The target is bacterial uracil-DNA glycosylase.

Target sequence: MQPNAKFPPSLRNMYKELADDIGCVRQTPHLQDWAREGVLLLNTVLTVRQGEANSHRDIGWETFTDEIIKAVSDYKEHVVFILWGKPAQQKIKLIDTSKHCIIKSVHPSPLSAYRGFFGSKPYSKANTYLESVGKSPINWCESEA

Starting binder sequence: LHHPTIMIVNKNKDGPDSPKAIAENRRQIKRLRRTIRRVEKKTLYTEEQLKEMRRIENSFRHF

A model of the two together, with the target as the first chain:
Amino acid sequence: MQPNAKFPPSLRNMYKELADDIGCVRQTPHLQDWAREGVLLLNTVLTVRQGEANSHRDIGWETFTDEIIKAVSDYKEHVVFILWGKPAQQKIKLIDTSKHCIIKSVHPSPLSAYRGFFGSKPYSKANTYLESVGKSPINWCESEA
Amino acid sequence: LHHPTIMIVNKNKDGPDSPKAIAENRRQIKRLRRTIRRVEKKTLYTEEQLKEMRRIENSFRHF
Repeated sequence: MQPNAKFPPSLRNMYKELADDIGCVRQTPHLQDWAREGVLLLNTVLTVRQGEANSHRDIGWETFTDEIIKAVSDYKEHVVFILWGKPAQQKIKLIDTSKHCIIKSVHPSPLSAYRGFFGSKPYSKANTYLESVGKSPINWCESEA
Repeated sequence: LHHPTIMIVNKNKDGPDSPKAIAENRRQIKRLRRTIRRVEKKTLYTEEQLKEMRRIENSFRHF
């Protein structure tokens, strides 16, 4: 099956790494089954207008995503934070690393993925950590339900 | 969605649907809603940003 025209290139690379890391084949552009498993994806840069540098919209979005990160760090335990690229990795300062697991790599974008995203095995690393703290692993494979 | 930069992974120790996990997630959704309202008052958001805020809020039901 070919992905539709809105299938993001980074998601294709995430699925390529998933197959290599876990052996799962996913071709859906939809991630609701991951959300039900406990996987939350954030885009810390979500702007609408090119050329509106330092707009209130850009500052507000970063503030909102920072509040998400801080809330998860403060109110959950033994969470895995997978941080792709240096801007995302700067958010480590918001995370209590004594409580949580940090996994870092370059971004899965086609521009960077061969420089360290492929082979980073984020899916198995997350499950190894979850099991080490007595939690169930994520079923990363496409859901039958 | 198009450019994820952070993937956050959690499972509740007692299972995803335990009464404790459900209660804790509801408290955290309430806190998140207060944060969203505070940020909305200070900033104009695009429709895409607002849609993404709602997607994130809904994901917390399982988180």

All structures and binding effects described here are computed predictions, not experimental measurements.

## Variant 1: position 1

Q: Is p.Leu1Phe a good or bad idea for binding?

A: Neither, really. Predicted binding holds steady. In the binder's opening loop, leucine only grazes target Pro8 and Asn43, and phenylalanine grazes just Asn43. The larger ring seems to find little to settle against, so the starting design remains the current lead.

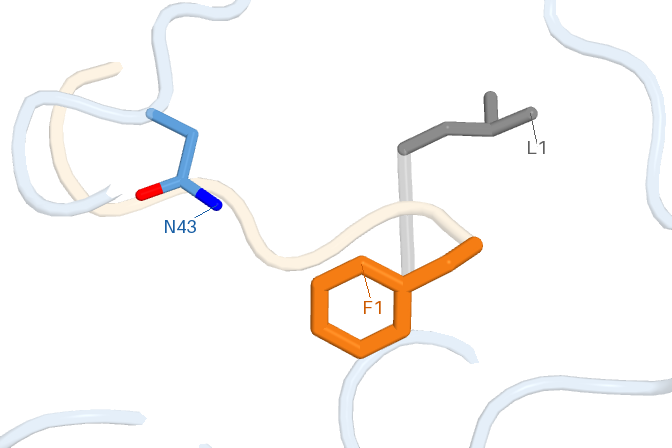
The p.Leu1Phe replacement near target Asn43, with the old binder overlaid on the new pose, the old side chain gray, the new one orange and the target residue blue. Each close-up shows one of several predicted models, with close polar atoms joined by dashes; a bond that most other predictions lack is treated as absent in the text.

## Variant 2: position 45

Q: Is the p.Tyr45Ala variant a weaker or stronger partner for the target?

A: Much stronger, by prediction. In this binder loop, tyrosine lies against target Gly60 and Trp61 and hydrogen-bonds to the Gly60 backbone, whereas alanine merely brushes target Arg57. Binder Leu44 gains a backbone hydrogen bond with Gly60, while binder Leu1 and Glu24 pick up target Asn43 and Tyr75, respectively. Removing the bulky ring may let the binder seat itself better. This variant becomes the current lead.

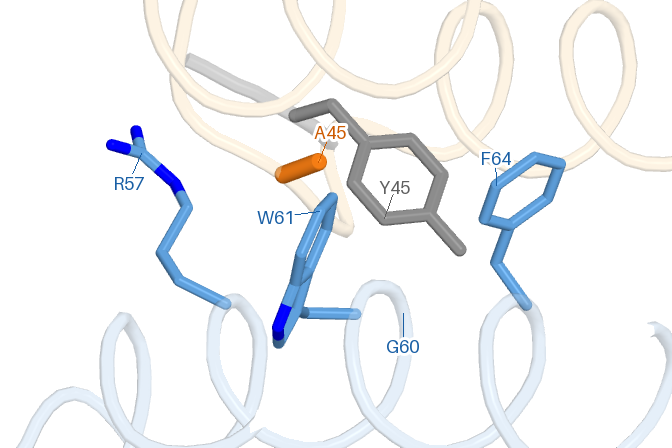
The p.Tyr45Ala replacement with target Arg57, Gly60, Trp61 and Phe64.

## Variant 3: position 57

Q: Does p.Glu57Ala make this binder stickier to the target?

A: Yes, it is predicted to be stickier. Glutamate, in the binder's second helix, has no lasting target contact, and alanine only skims target Phe64, so the contacts explain little. Removing a charge near a hydrophobic surface may help, as may alanine's preference for helices. The replacement joins p.Tyr45Ala in the current lead.

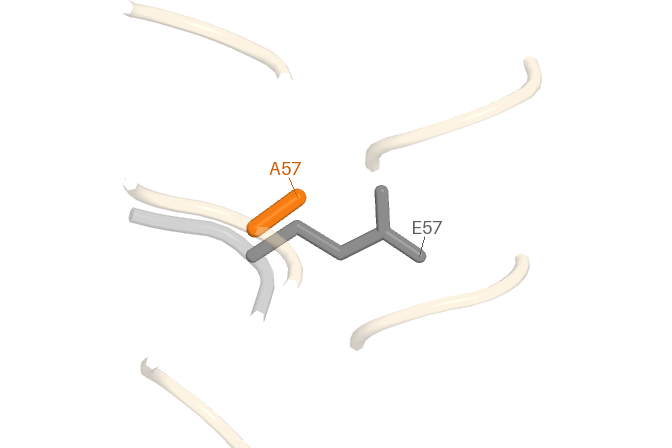
The p.Glu57Ala replacement, with no target residue near enough to draw.

## Variant 4: position 5

Q: What about p.Thr5Ser: good idea or bad?

A: Neither, as computed affinity hardly moves. In the binder's strand, both residues pair with the backbones of target Leu42 and Trp84 and hydrogen-bond to target Thr44. Serine gives up a further bond to Leu42 and contact with target His107, but the retained pairing and hydroxyl apparently suffice. The current lead keeps threonine.

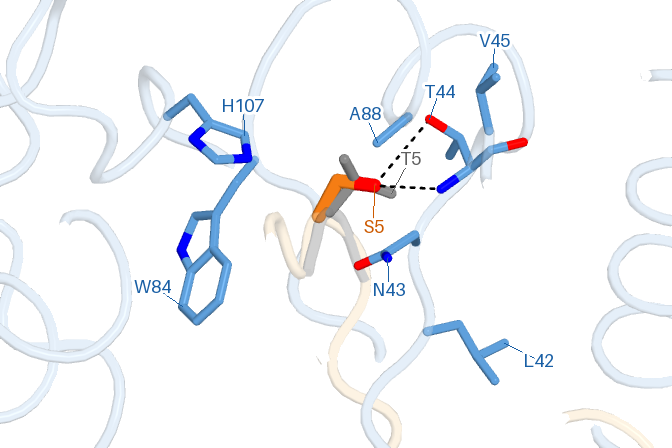
The p.Thr5Ser replacement with target Leu42, Thr44, Trp84 and His107.

## Variant 5: position 60

Q: Does p.Phe60Trp give a weaker or stronger partner?

A: Apparently neither, in the predictions. From the binder's second helix, phenylalanine rests on target Leu40 and Val72. Tryptophan also reaches target Ile68 and Ala71. This hydrophobic patch seems to accept a larger ring without rewarding it, and phenylalanine stays.

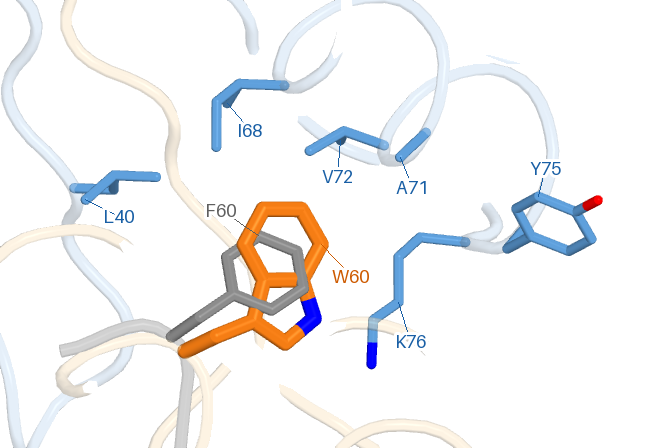
The p.Phe60Trp replacement among target Leu40, Ile68, Ala71 and Val72.

## Variant 6: position 6

Q: Is the binder stickier with p.Ile6Leu?

A: No, it is modelled as about equally sticky. Both isomers maintain the binder strand's backbone pairing with target Leu42 and touch target Thr44 and Leu83. Leucine trades target Ala88 for packing against target Leu42 and Ile69, plausibly an even exchange. The current lead is unchanged.

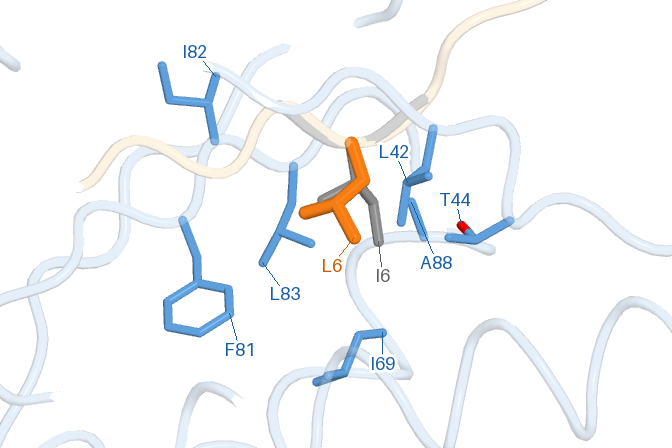
The p.Ile6Leu replacement with target Leu42, Thr44, Ile69, Leu83 and Ala88.

## Variant 7: position 28

Q: Consider p.Gln28Ile: good or bad for binding?

A: Good, and predicted affinity rises sharply. Glutamine, in the binder's first helix, leans only on target Tyr75. Isoleucine nestles among target Ala71, Val72, Tyr75 and Lys76, whose nonpolar surfaces probably suit a branched hydrocarbon better than an amide. Binder Lys20 also gains a salt bridge with target Glu77, and binder Arg27 and Arg31 meet target Tyr75 and Glu67, respectively, though some other contacts lapse. The current lead takes on this replacement alongside both new alanines.

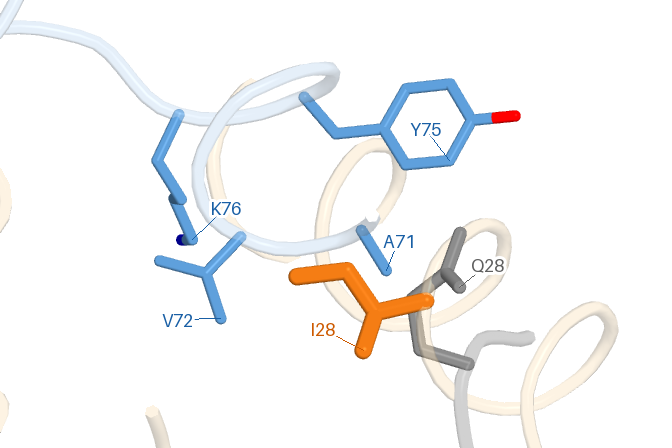
The p.Gln28Ile replacement among target Ala71, Val72, Tyr75 and Lys76.

## Variant 8: position 3

Q: Is the p.His3Lys variant a weaker or stronger partner?

A: Neither, the predictions suggest. Histidine in the binder's opening loop touches and hydrogen-bonds to target His107, while its backbone bonds to target Asn43. Lysine retains only the packing against His107, so these hydrogen bonds may contribute little overall. Histidine stays in the current lead.

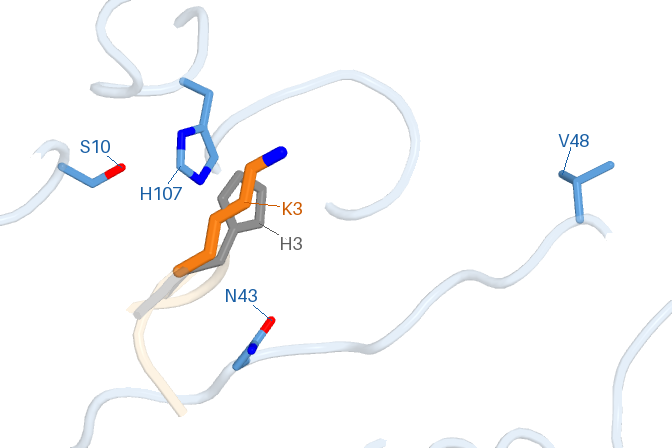
The p.His3Lys replacement near target Ser10, Asn43, Val48 and His107.

## Variant 9: position 52

Q: Does p.Glu52Leu add stickiness?

A: No, expected binding is about the same. Either side chain reaches from the binder's second helix to target Trp61, and binder Leu44 gains contact with target His56. Glutamate's carbon stem may already supply the packing that leucine offers. The replacement is not carried forward.

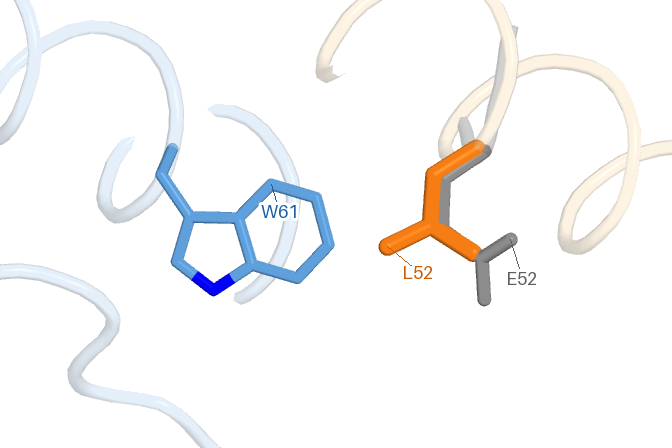
The p.Glu52Leu replacement beside target Trp61.

## Variant 10: position 9

Q: Would p.Val9Ile be a good or bad idea?

A: Neither, really, with modelled binding staying level. Valine in the binder's strand touches target Val39 and Ile138 and pairs with the backbone of target Val80. Isoleucine adds packing against target Val80, Ile82 and Trp140. Possibly offsetting this, binder Lys20 loses its salt bridge and binder Phe63 its packing against target Lys76. Valine stays.

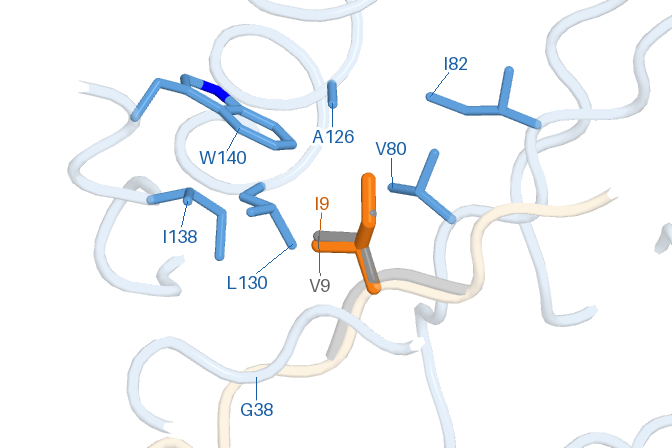
The p.Val9Ile replacement with target Val80, Ile82, Ile138 and Trp140.

## Variant 11: position 9

Q: Does p.Val9Thr weaken or strengthen the partnership?

A: It appears to do neither in the computed complex. Threonine preserves valine's contacts, reaches target Trp140 and adds a hydrogen bond to the target Val80 backbone. Valine, isoleucine and threonine all branch at the beta carbon, a shape suited to strands, which may explain their similar showing. The current lead retains valine.

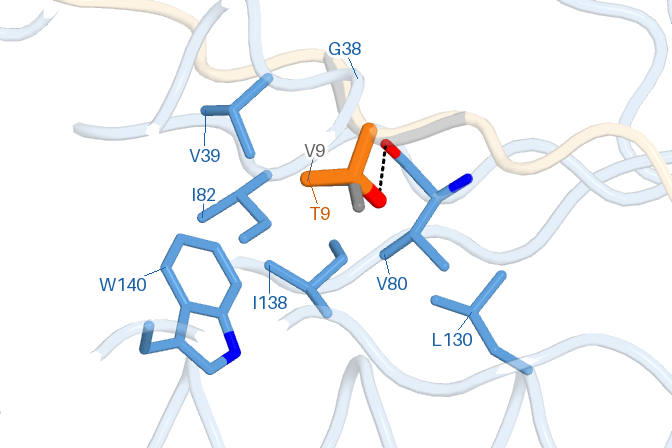
The p.Val9Thr replacement with target Val39, Val80, Ile138 and Trp140.

## Variant 12: position 1

Q: Does p.Leu1Thr make the binder stickier?

A: No, it is predicted to stick about equally well. In the current lead, binder Leu1 lies against target Leu41 and Asn43, while the smaller threonine meets only Asn43. Together with the phenylalanine result, this suggests an undemanding chain end. Leucine remains.

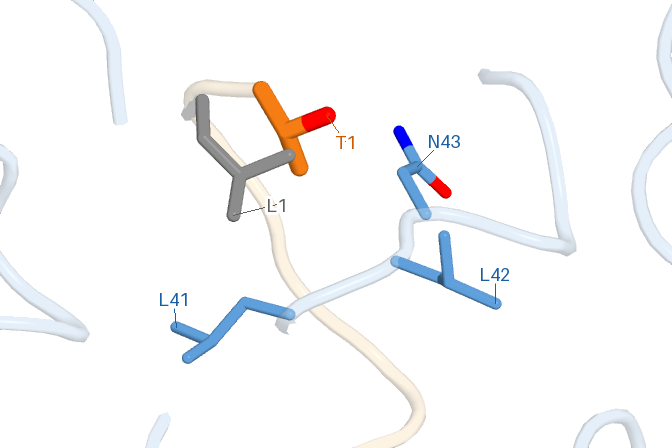
The p.Leu1Thr replacement near target Leu41, Leu42 and Asn43.

## Variant 13: position 36

Q: How about p.Ile36Val: good idea or bad?

A: Neither, since computed binding holds steady. Both residues touch target Phe64 from the binder's first helix. Valine is one carbon smaller but seems to preserve enough hydrophobic contact with that ring. The current lead keeps isoleucine.

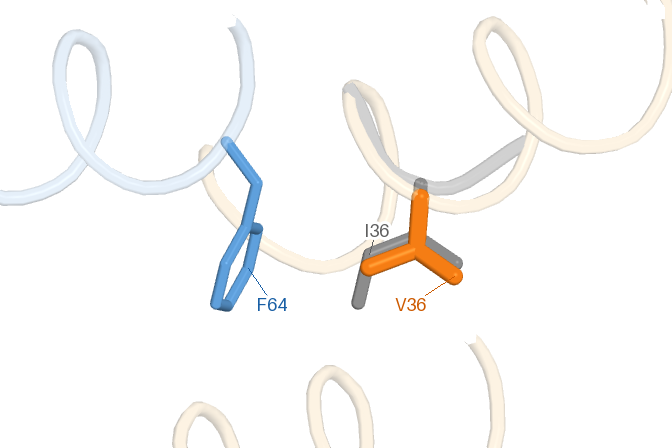
The p.Ile36Val replacement beside target Phe64.

## Variant 14: position 45

Q: Is the p.Ala45Val variant a weaker or stronger partner?

A: Apparently neither, by prediction. Alanine in this binder loop has no persistent target contact, whereas valine meets target Gly60. Binder Thr43 also reaches Gly60, while binder Leu44 loses its backbone bond there and touches target His56. That bond alone therefore seems unlikely to explain alanine's advantage over tyrosine, and avoiding a large ring fits better. Alanine stays.

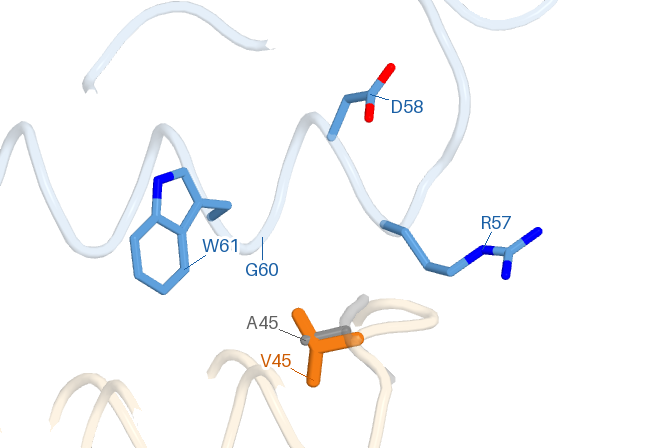
The p.Ala45Val replacement with target Arg57, Asp58, Gly60 and Trp61.

## Variant 15: position 31

Q: Is the binder any stickier with p.Arg31His?

A: No, its modelled stickiness is much the same. Arginine in the binder's first helix forms salt bridges with target Glu67 and Asp74 and lies along target Lys70 and Ala71. Histidine hydrogen-bonds to Glu67 and still touches Ala71. The lost bridges may be worth little because water competes for surface charges. The current lead keeps arginine.

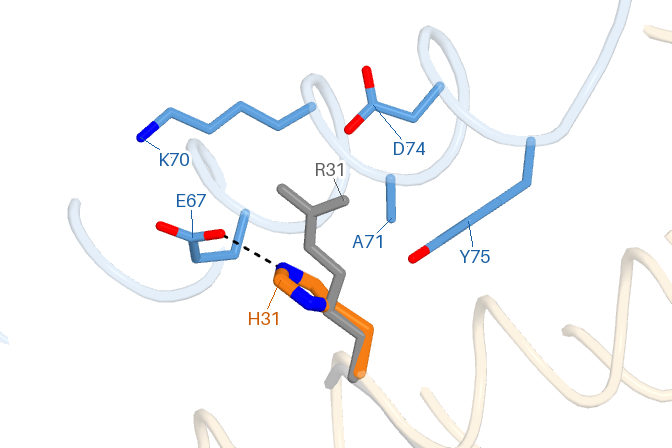
The p.Arg31His replacement with target Glu67, Lys70, Ala71 and Asp74.

## Variant 16: position 36

Q: Is p.Ile36Trp a good or bad idea for binding?

A: A bad idea, as predicted binding drops. Tryptophan keeps isoleucine's contact with target Phe64 and adds target Trp61. Despite some gains elsewhere, binder Val9 and Arg31 lose target Val39 and Lys70, respectively, and binder Leu44 loses its backbone bond with target Gly60. Since valine is tolerated here, the likely trouble is excess bulk shifting the first helix. Isoleucine stays.

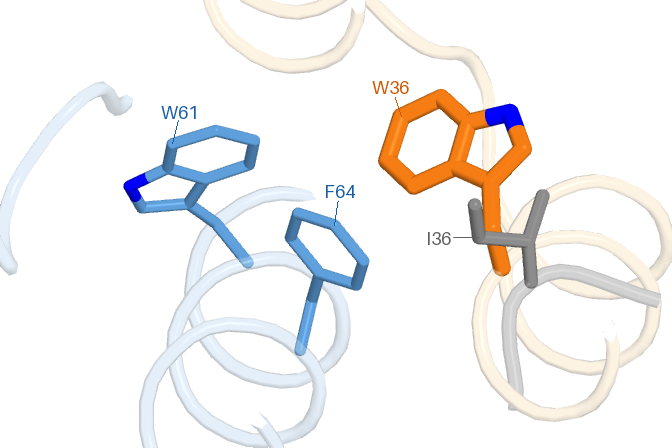
The p.Ile36Trp replacement beside target Trp61 and Phe64.

## What the predictions favor

The best design combines p.Tyr45Ala, p.Glu57Ala and p.Gln28Ile. It is predicted to bind far better than the start, with a confidently modelled interface.

Final binder sequence: LHHPTIMIVNKNKDGPDSPKAIAENRRIIKRLRRTIRRVEKKTLATEEQLKEMRRIANSFRHF

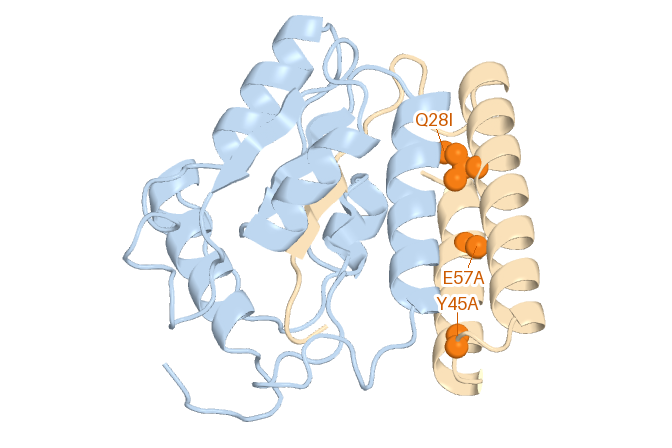
The whole final complex, with the target pale blue, the binder pale orange and side chains that differ from the start as orange spheres.

The predictions favor a binder strand, Thr5 through Val9, that pairs with the backbones of target Leu40, Leu42, Val80, Ile82 and Trp84. Hydrophobic binder residues Ile6, Met7 and Ile8 supply packing, although the last two are untested. Position 5 accepts either small hydroxyl side chain, and position 9 accepts beta-branched ones.

On the binder's helices, they favor a nonpolar isoleucine at 28 facing target Ala71, Val72 and Tyr75, a modest aliphatic residue at 36 against target Phe64, and alanine over glutamate at 57. Phenylalanine or tryptophan serves at 60, against target Leu40 and Val72. Binder loop position 45 does best with something small, such as alanine or valine.

The choices to avoid in the binder are large aromatic rings at 36 and 45, glutamine at 28 and glutamate at 57. Extra contacts alone, as at binder positions 9 and 60, bring no clear predicted gain.